# Side-chain changes at a nanobody interface with ribosomal protein bS6

The target is small ribosomal subunit protein bS6 from Trichormus variabilis: MSTVYETLYILRPDLTDEQVELAIAKYQNLLQEQGATDIEVQNRGKRRLAYEIKKQRDGFYVQFNYNAPGKAIAILERAMRLSEEVIRYLTVKQEVTKEKEDKVAVTA

The starting binder is a nanobody (VHH): QLQLVESGGGLVQAGGSLRLSCTASGSTYMAGWFRQGPGKEREFVAYIGWSNGNTYYADSVKGRFTISRDNAKNTLYLQMNSLKSEDTAVYYCAALEGLFDLDPVWGKGTRVTVSS

The site centers on a target helix running from D17 to E33, with L15, A79, L82 and E85 alongside. The binder's framework covers the end near target E18, its first two variable loops approach target N29 and E33, and its third loop reaches across target K26 toward L82. Numbering is sequential along each chain and follows no antibody scheme.

All structures and effects on binding described here come from computation, not experiment. Each mutant is compared with the parent sequence, the best design up to that point, and its changes are carried forward only where stated.

## Contacts along the central helix

The first mutant changes N to H at position 52 and L to D at position 96, and is predicted to destabilize the complex greatly. In the parent, binder N52 hydrogen-bonds to target N29 and touches E33, while binder L96 rests on target L22 and K26. The mutant cannot be placed reliably. Burying a carboxylate where leucine sat is a plausible cost, although neither change is tested alone.

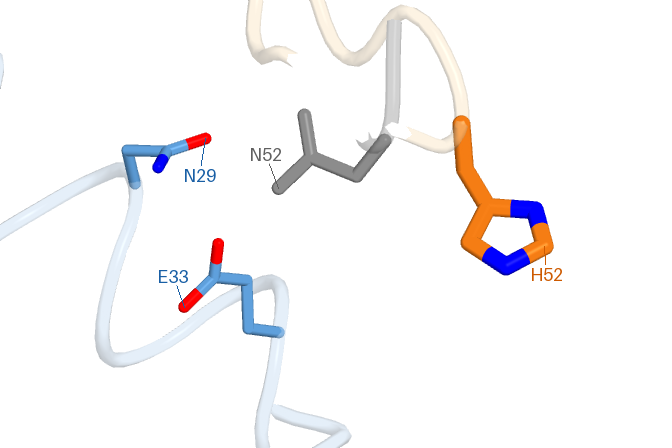
N to H at position 52 is overlaid on the parent pose, with the old side chain gray, the new one orange, and target N29 and E33 blue. Dashes in these pictures mark polar contacts in a single prediction; only those that persist from model to model count as bonds in the text.

With Y to G at position 29 and D to Y at position 103, predicted affinity decreases sharply. Binder Y29 hydrogen-bonds to target N29 in the parent, whereas binder D103 only grazes target Q19. No dependable model of the mutant complex emerges, but glycine cannot supply the side-chain bond and may also loosen the loop.

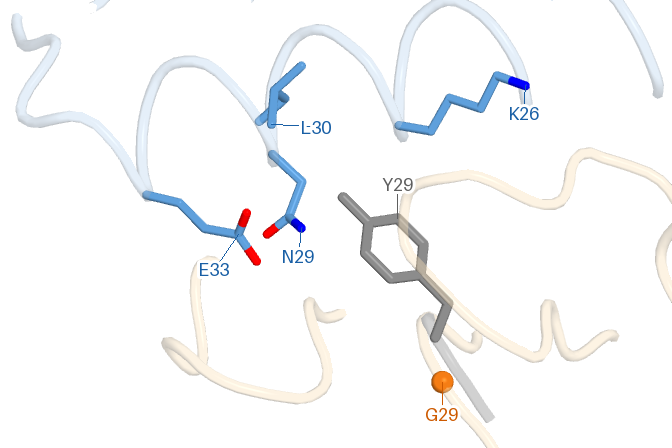
Y to G at position 29 is overlaid on the parent pose beside target K26, N29, L30 and E33.

Changing M to L at position 30 and D to N at position 103 is expected to enhance affinity. Leucine covers the same target residues as methionine: A25, K26 and N29. Binder N103 turns the marginal contact with target Q19 into a hydrogen bond, perhaps because an amide can donate as well as accept. Either change may be responsible, and both enter the parent sequence.

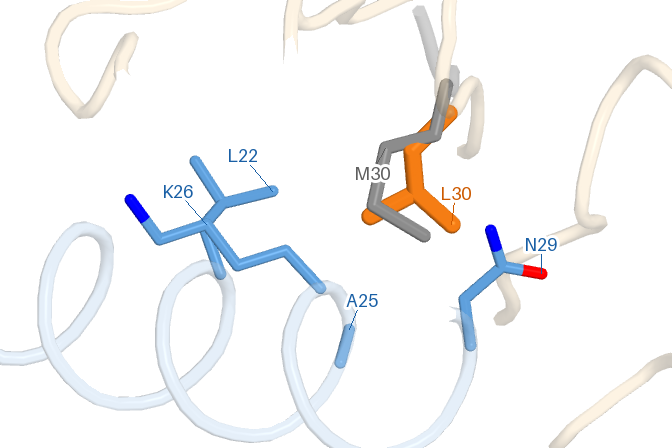
M to L at position 30 is shown with target L22, A25, K26 and N29.

A mutant with L to D at position 30 and L to S at position 102 shows a large decrease in predicted affinity. Binder L30 normally lies against the middle of the helix, and binder L102 nestles among target L15, Q19, A23 and E85. The mutant's binding geometry is uncertain, but short polar side chains probably leave both patches poorly covered.

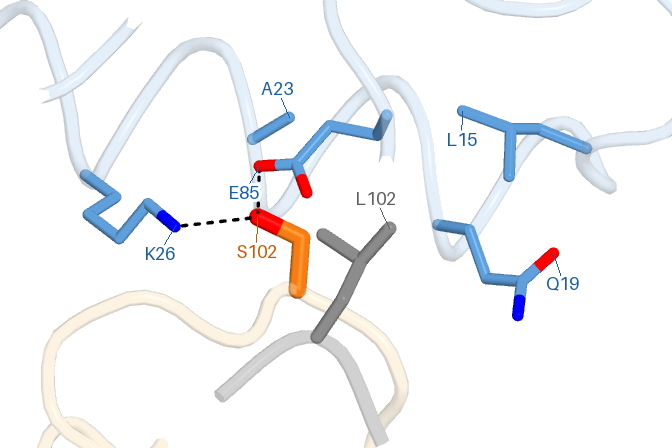
L to S at position 102 is shown among target L15, Q19, A23, K26 and E85.

Combining G to R at position 49 with N to S at position 54 is expected to reduce affinity severely. In the parent, binder G49 just reaches target N29, and binder N54 lies against target Q32 and hydrogen-bonds to it. Arginine may be hard to accommodate here and serine too short to keep the bond, though there is no reliable mutant structure to check.

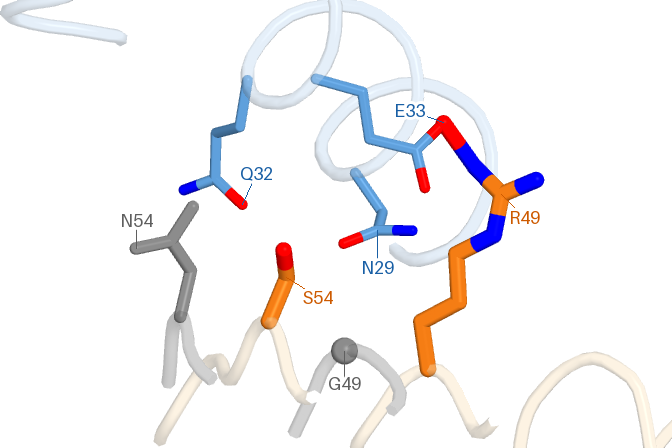
G to R at position 49 and N to S at position 54 appear with target N29, Q32 and E33.

Y to K at position 29, together with Y to W at position 47, is predicted to destabilize the complex. The lysine trades tyrosine's contacts with target K26 and N29 for a salt bridge to E33. The tryptophan keeps target A25 and reaches L22, but lacks the hydrogen bond to Q28. Binder F100 also loses target A79, and binder N103 its bond to Q19, so the new contacts apparently fail to compensate.

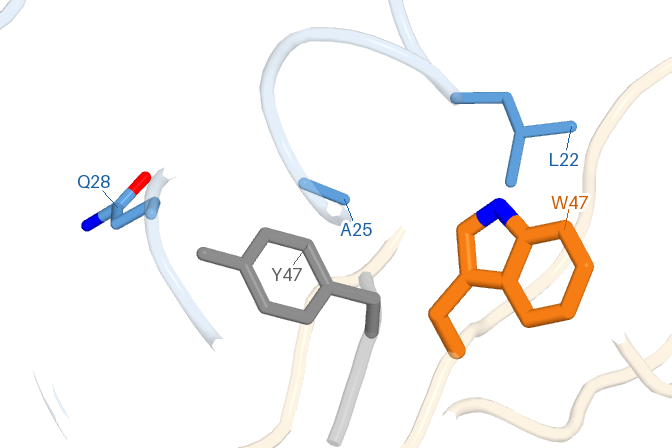
Y to W at position 47 is shown with target L22, A25 and Q28.

For Y to Q at position 29 and N to S at position 54, predicted affinity decreases steeply. Glutamine finds no lasting partner where tyrosine engaged target K26 and N29, and serine touches target Q32 without the former hydrogen bond. Binder L30, L96 and L99 also lose some packing, although the backbone of binder L102 gains a bond to target Q19. Hydrogen-bonding capacity alone seems insufficient at position 29.

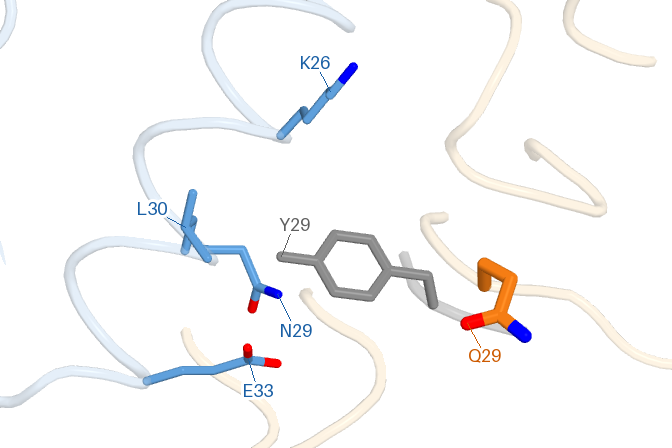
Y to Q at position 29 appears beside target K26, N29, L30 and E33.

## The helix and the neighboring hydrophobic patch

Changing S to Y at position 51 and F to E at position 100 is expected to reduce affinity. Binder S51 hydrogen-bonds to target E33 and binder F100 sits on target A79 and L82, whereas neither replacement holds a steady contact. The bond from binder N103 to target Q19 also disappears. Glutamate is presumably a poor match for the nonpolar patch that the phenyl ring covers.

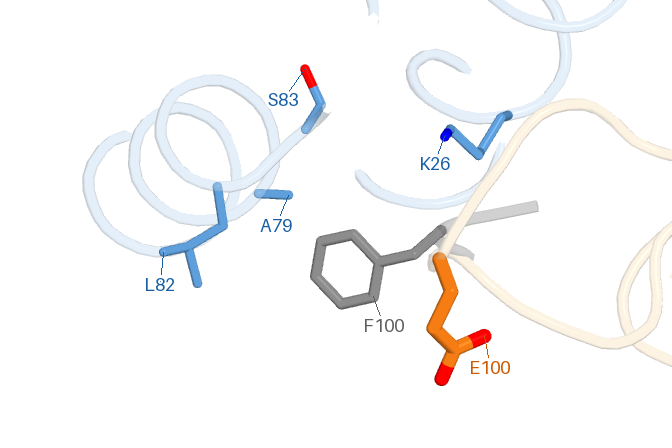
F to E at position 100 is shown with target K26, A79, L82 and S83.

The mutant carrying L to E at position 30 and N to T at position 54 is predicted to destabilize the complex strongly. The changes affect the leucine on target A25, K26 and N29 and the amide bonded to target Q32, and no trustworthy arrangement results. As with aspartate, an acid at position 30 may be costly to bury, though both acids come with a second change.

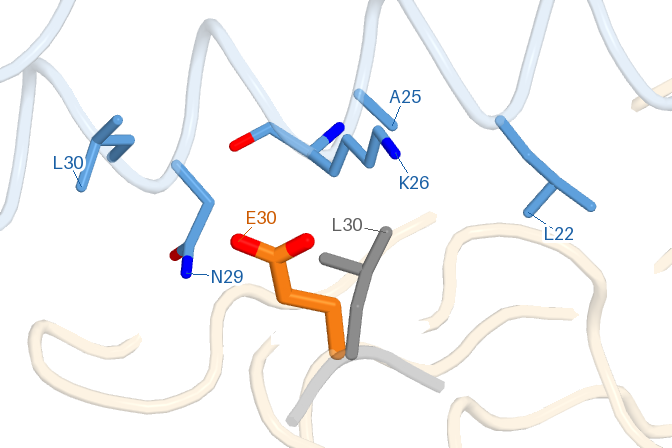
L to E at position 30 is overlaid on the parent pose near target A25, K26 and N29.

With L to V at position 99 and L to P at position 102, predicted affinity decreases. Valine keeps the backbone hydrogen bond to target K26 and shifts its packing from target L30 to Y27, while binder Y29 gains bonds to the helix backbone. Proline, however, gives up target L15, Q19 and A23 and only skims E84 and E85, which is the likelier source of the loss.

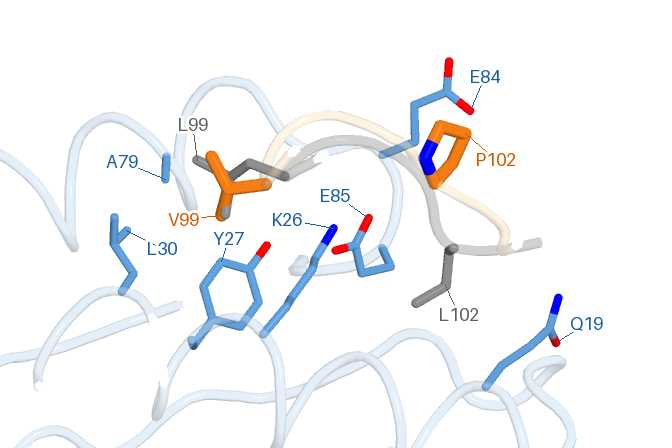
L to V at position 99 and L to P at position 102 appear with target Q19, K26, Y27, L30 and E85.

Pairing Y to N at position 47 with F to L at position 100 is expected to reduce affinity. Asparagine scarcely reaches target A25 and loses the bond to Q28, while leucine retains target L82 but not A79. Binder L99 picks up target A79 and binder Y29 adds contacts, yet these appear not to replace the coverage of the aromatic rings.

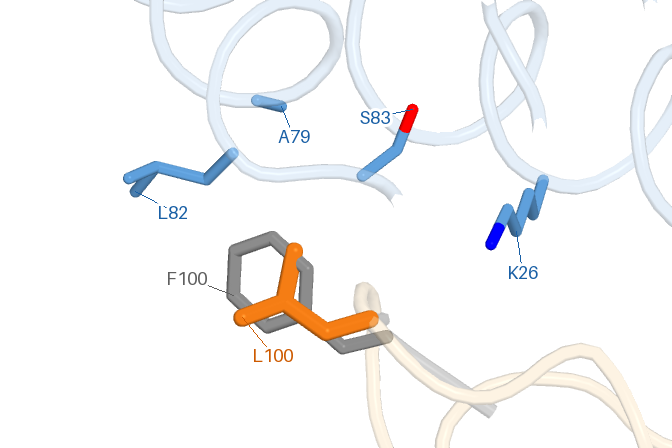
F to L at position 100 is shown with target K26, A79, L82 and S83.

N to H at position 52, combined with L to N at position 99, is predicted to destabilize the complex. Histidine touches target E33 in place of the hydrogen bond to N29. The new asparagine lies against target K26 but loses the backbone bond to it and the packing on target L30. Binder Y29, L30 and F100 also shed contacts, suggesting that position 99 helps seat the surrounding side chains.

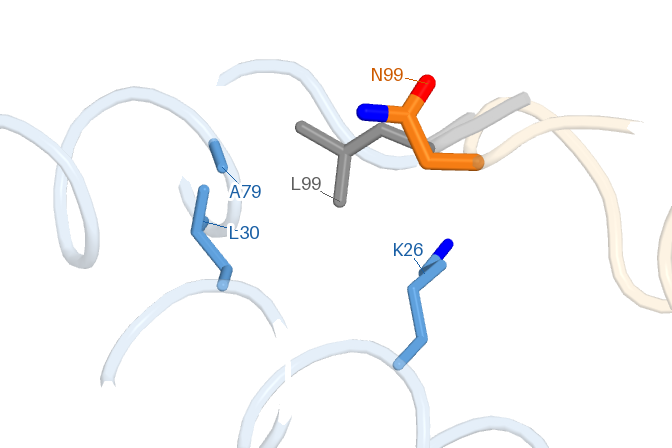
L to N at position 99 appears near target K26, L30 and A79.

When Y to F at position 47 accompanies L to E at position 96, predicted affinity decreases. Phenylalanine keeps target A25 and adds E21 and L22, but has no hydroxyl for Q28. Glutamate hardly meets target L22 and K26, which leucine covered, and binder N103 loses its bond to target Q19. Both acids tried at position 96 thus accompany losses, consistent with a nonpolar preference.

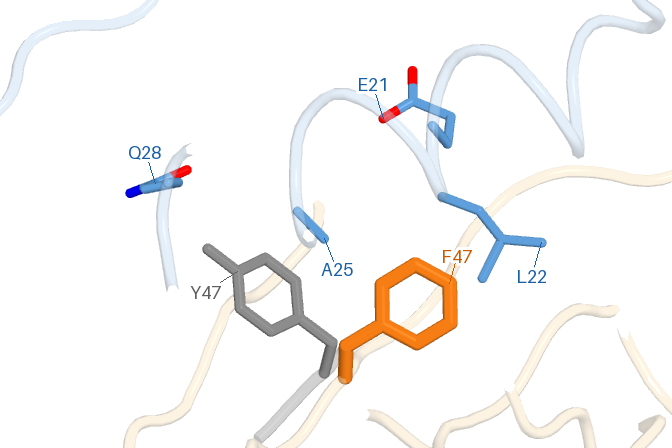
Y to F at position 47 is shown with target E21, L22, A25 and Q28.

## The helix end at Q32 and E33 and the binder loops

Changing N to H at position 52 and N to Y at position 54 leaves predicted affinity about the same. Histidine again exchanges the bond to target N29 for contact with E33, and tyrosine rests on target Q32 without asparagine's hydrogen bond. New bonds from binder Y29 to the helix backbone may offset these losses. Histidine's tolerance here points toward positions 96 and 99 in the earlier mutants that contain it.

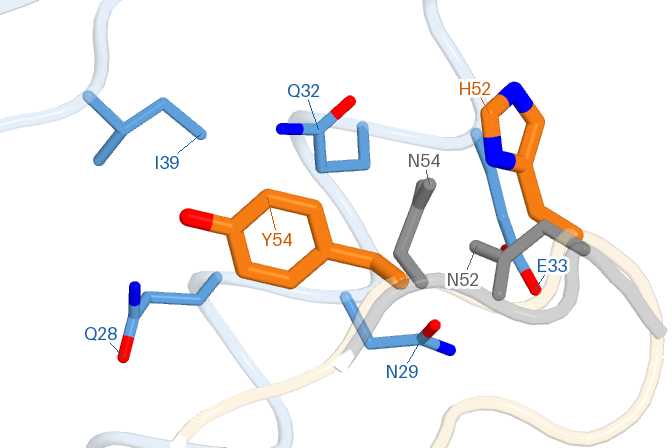
N to H at position 52 and N to Y at position 54 appear with target Q28, N29, Q32 and E33.

G to L at position 49 with S to M at position 51 is expected to have little effect on affinity. Leucine fills space against target Q28, N29 and Q32. Methionine replaces serine's bond to target E33 with packing on Q32 and E33 and a backbone bond to Q32. In exchange, binder L30 and N52 lose target N29, and binder L102 loses A23. Position 49 can evidently accept some bulk, so arginine's charge or length may have mattered earlier.

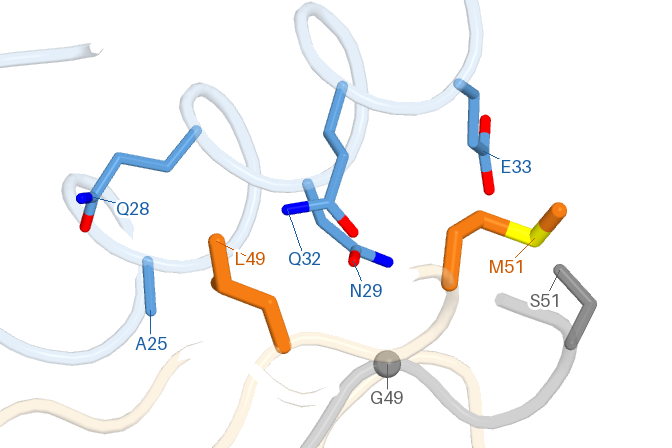
G to L at position 49 and S to M at position 51 appear with target Q28, N29, Q32 and E33.

The mutant with S to K at position 51 and L to V at position 99 is predicted to stabilize the complex. Lysine lies against target E33, where serine made a hydrogen bond. Valine keeps both the backbone bond to target K26 and the contact with target L30, and adds Y27. Binder Y29 gains bonds to the backbone of target K26 and L30, while binder Y47 and N52 lose their hydrogen bonds. Branched valine may fit well when binder L102 is intact, but its share is not isolated. Both changes join the parent sequence.

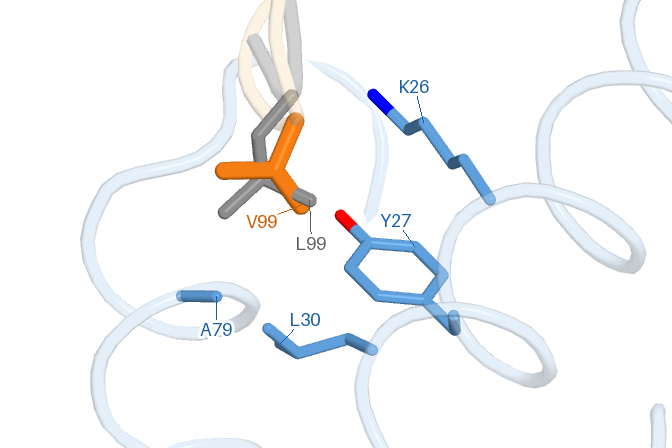
L to V at position 99 is shown with target K26, Y27, L30 and A79.

With Y to N at position 29 and Y to D at position 56, predicted affinity decreases greatly. The parent's Y29 bonds to target K26, N29 and L30, and its Y56 covers target Q28 and Q32 while bonding to the latter. Both replacements only brush the helix, probably because they are too short. Binder K51 and N103 also lose contacts, although binder F44 and N52 regain some.

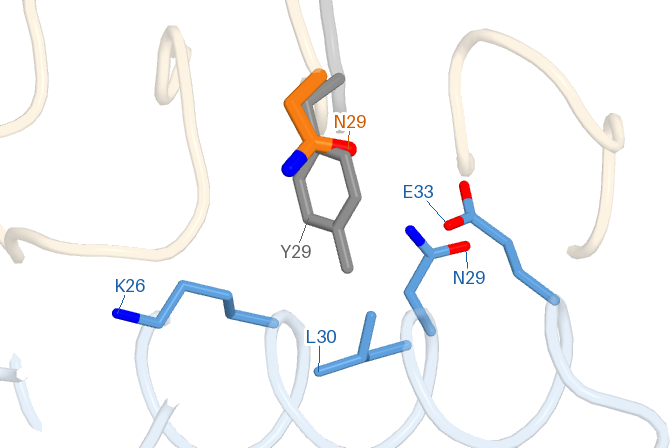
Y to N at position 29 appears beside target K26, N29, L30 and E33.

For T to V at position 28 and G to S at position 98, predicted affinity increases. Neither position holds a steady contact with the target before or after, so their own contacts do not explain the result. Binder F44 now meets target E21 and binder V99 rests against target K26, possibly through a shift in loop conformation. Both changes are carried forward.

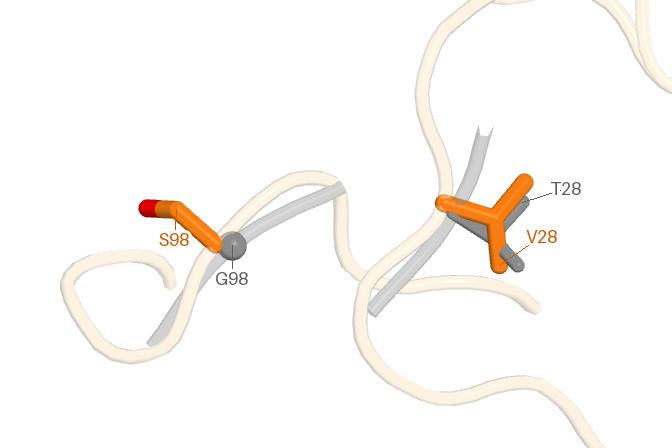
T to V at position 28 and G to S at position 98 are shown with no target residue close enough to draw.

Changing Y to E at position 29 and F to M at position 100 is expected to reduce affinity. Glutamate retains none of tyrosine's packing or hydrogen bonds around target K26, N29 and L30. Methionine leaves target A79 and only grazes K26 and L82. Other contacts shift in both directions, but removal of the aromatic rings is the simplest explanation.

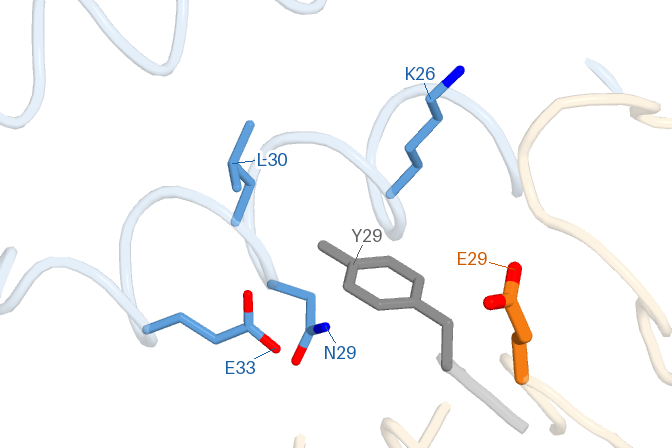
Y to E at position 29 is shown with target K26, N29, L30 and E33.

## The interface as a whole

The best design carries T to V at position 28, M to L at 30, S to K at 51, G to S at 98, L to V at 99 and D to N at 103. Its predicted affinity is far higher than that of the starting nanobody, and its interface is modelled with confidence.

Its sequence is: QLQLVESGGGLVQAGGSLRLSCTASGSVYLAGWFRQGPGKEREFVAYIGWKNGNTYYADSVKGRFTISRDNAKNTLYLQMNSLKSEDTAVYYCAALESVFDLNPVWGKGTRVTVSS

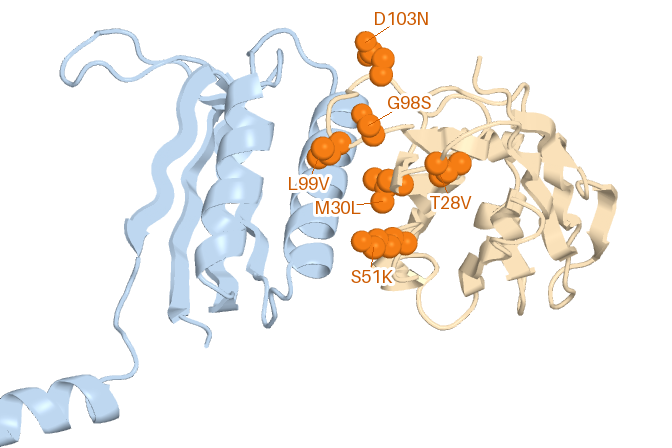
The final complex shows the target in pale blue and the binder in pale orange, with side chains that differ from the start as orange spheres.

The predictions favor a binder that covers the target helix with aromatic and aliphatic side chains and places hydrogen bonds around them. Because the changes come in pairs, preferences at single positions remain inferences. Tyrosine is favored at binder positions 29, 47 and 56, where it combines packing with hydrogen bonding. Leucine suits positions 30 and 96, around target K26, and position 102, near target L15 and A23. Phenylalanine at 100 covers target A79 and L82, and valine at 99 reaches target Y27 and L30.

The favored polar contacts include backbone bonds from binder positions 99 and 101 to target K26, and asparagine at 103 for target Q19. The salt bridge from binder R42 to target E18 persists but is untested. Positions 49, 51, 52 and 54 accept some larger side chains, and positions without contacts, such as 28 and 98, can still matter. The predictions weigh against acids at binder positions 30, 96 and 100, serine or proline at 102, and trading the interface tyrosines for small or charged residues.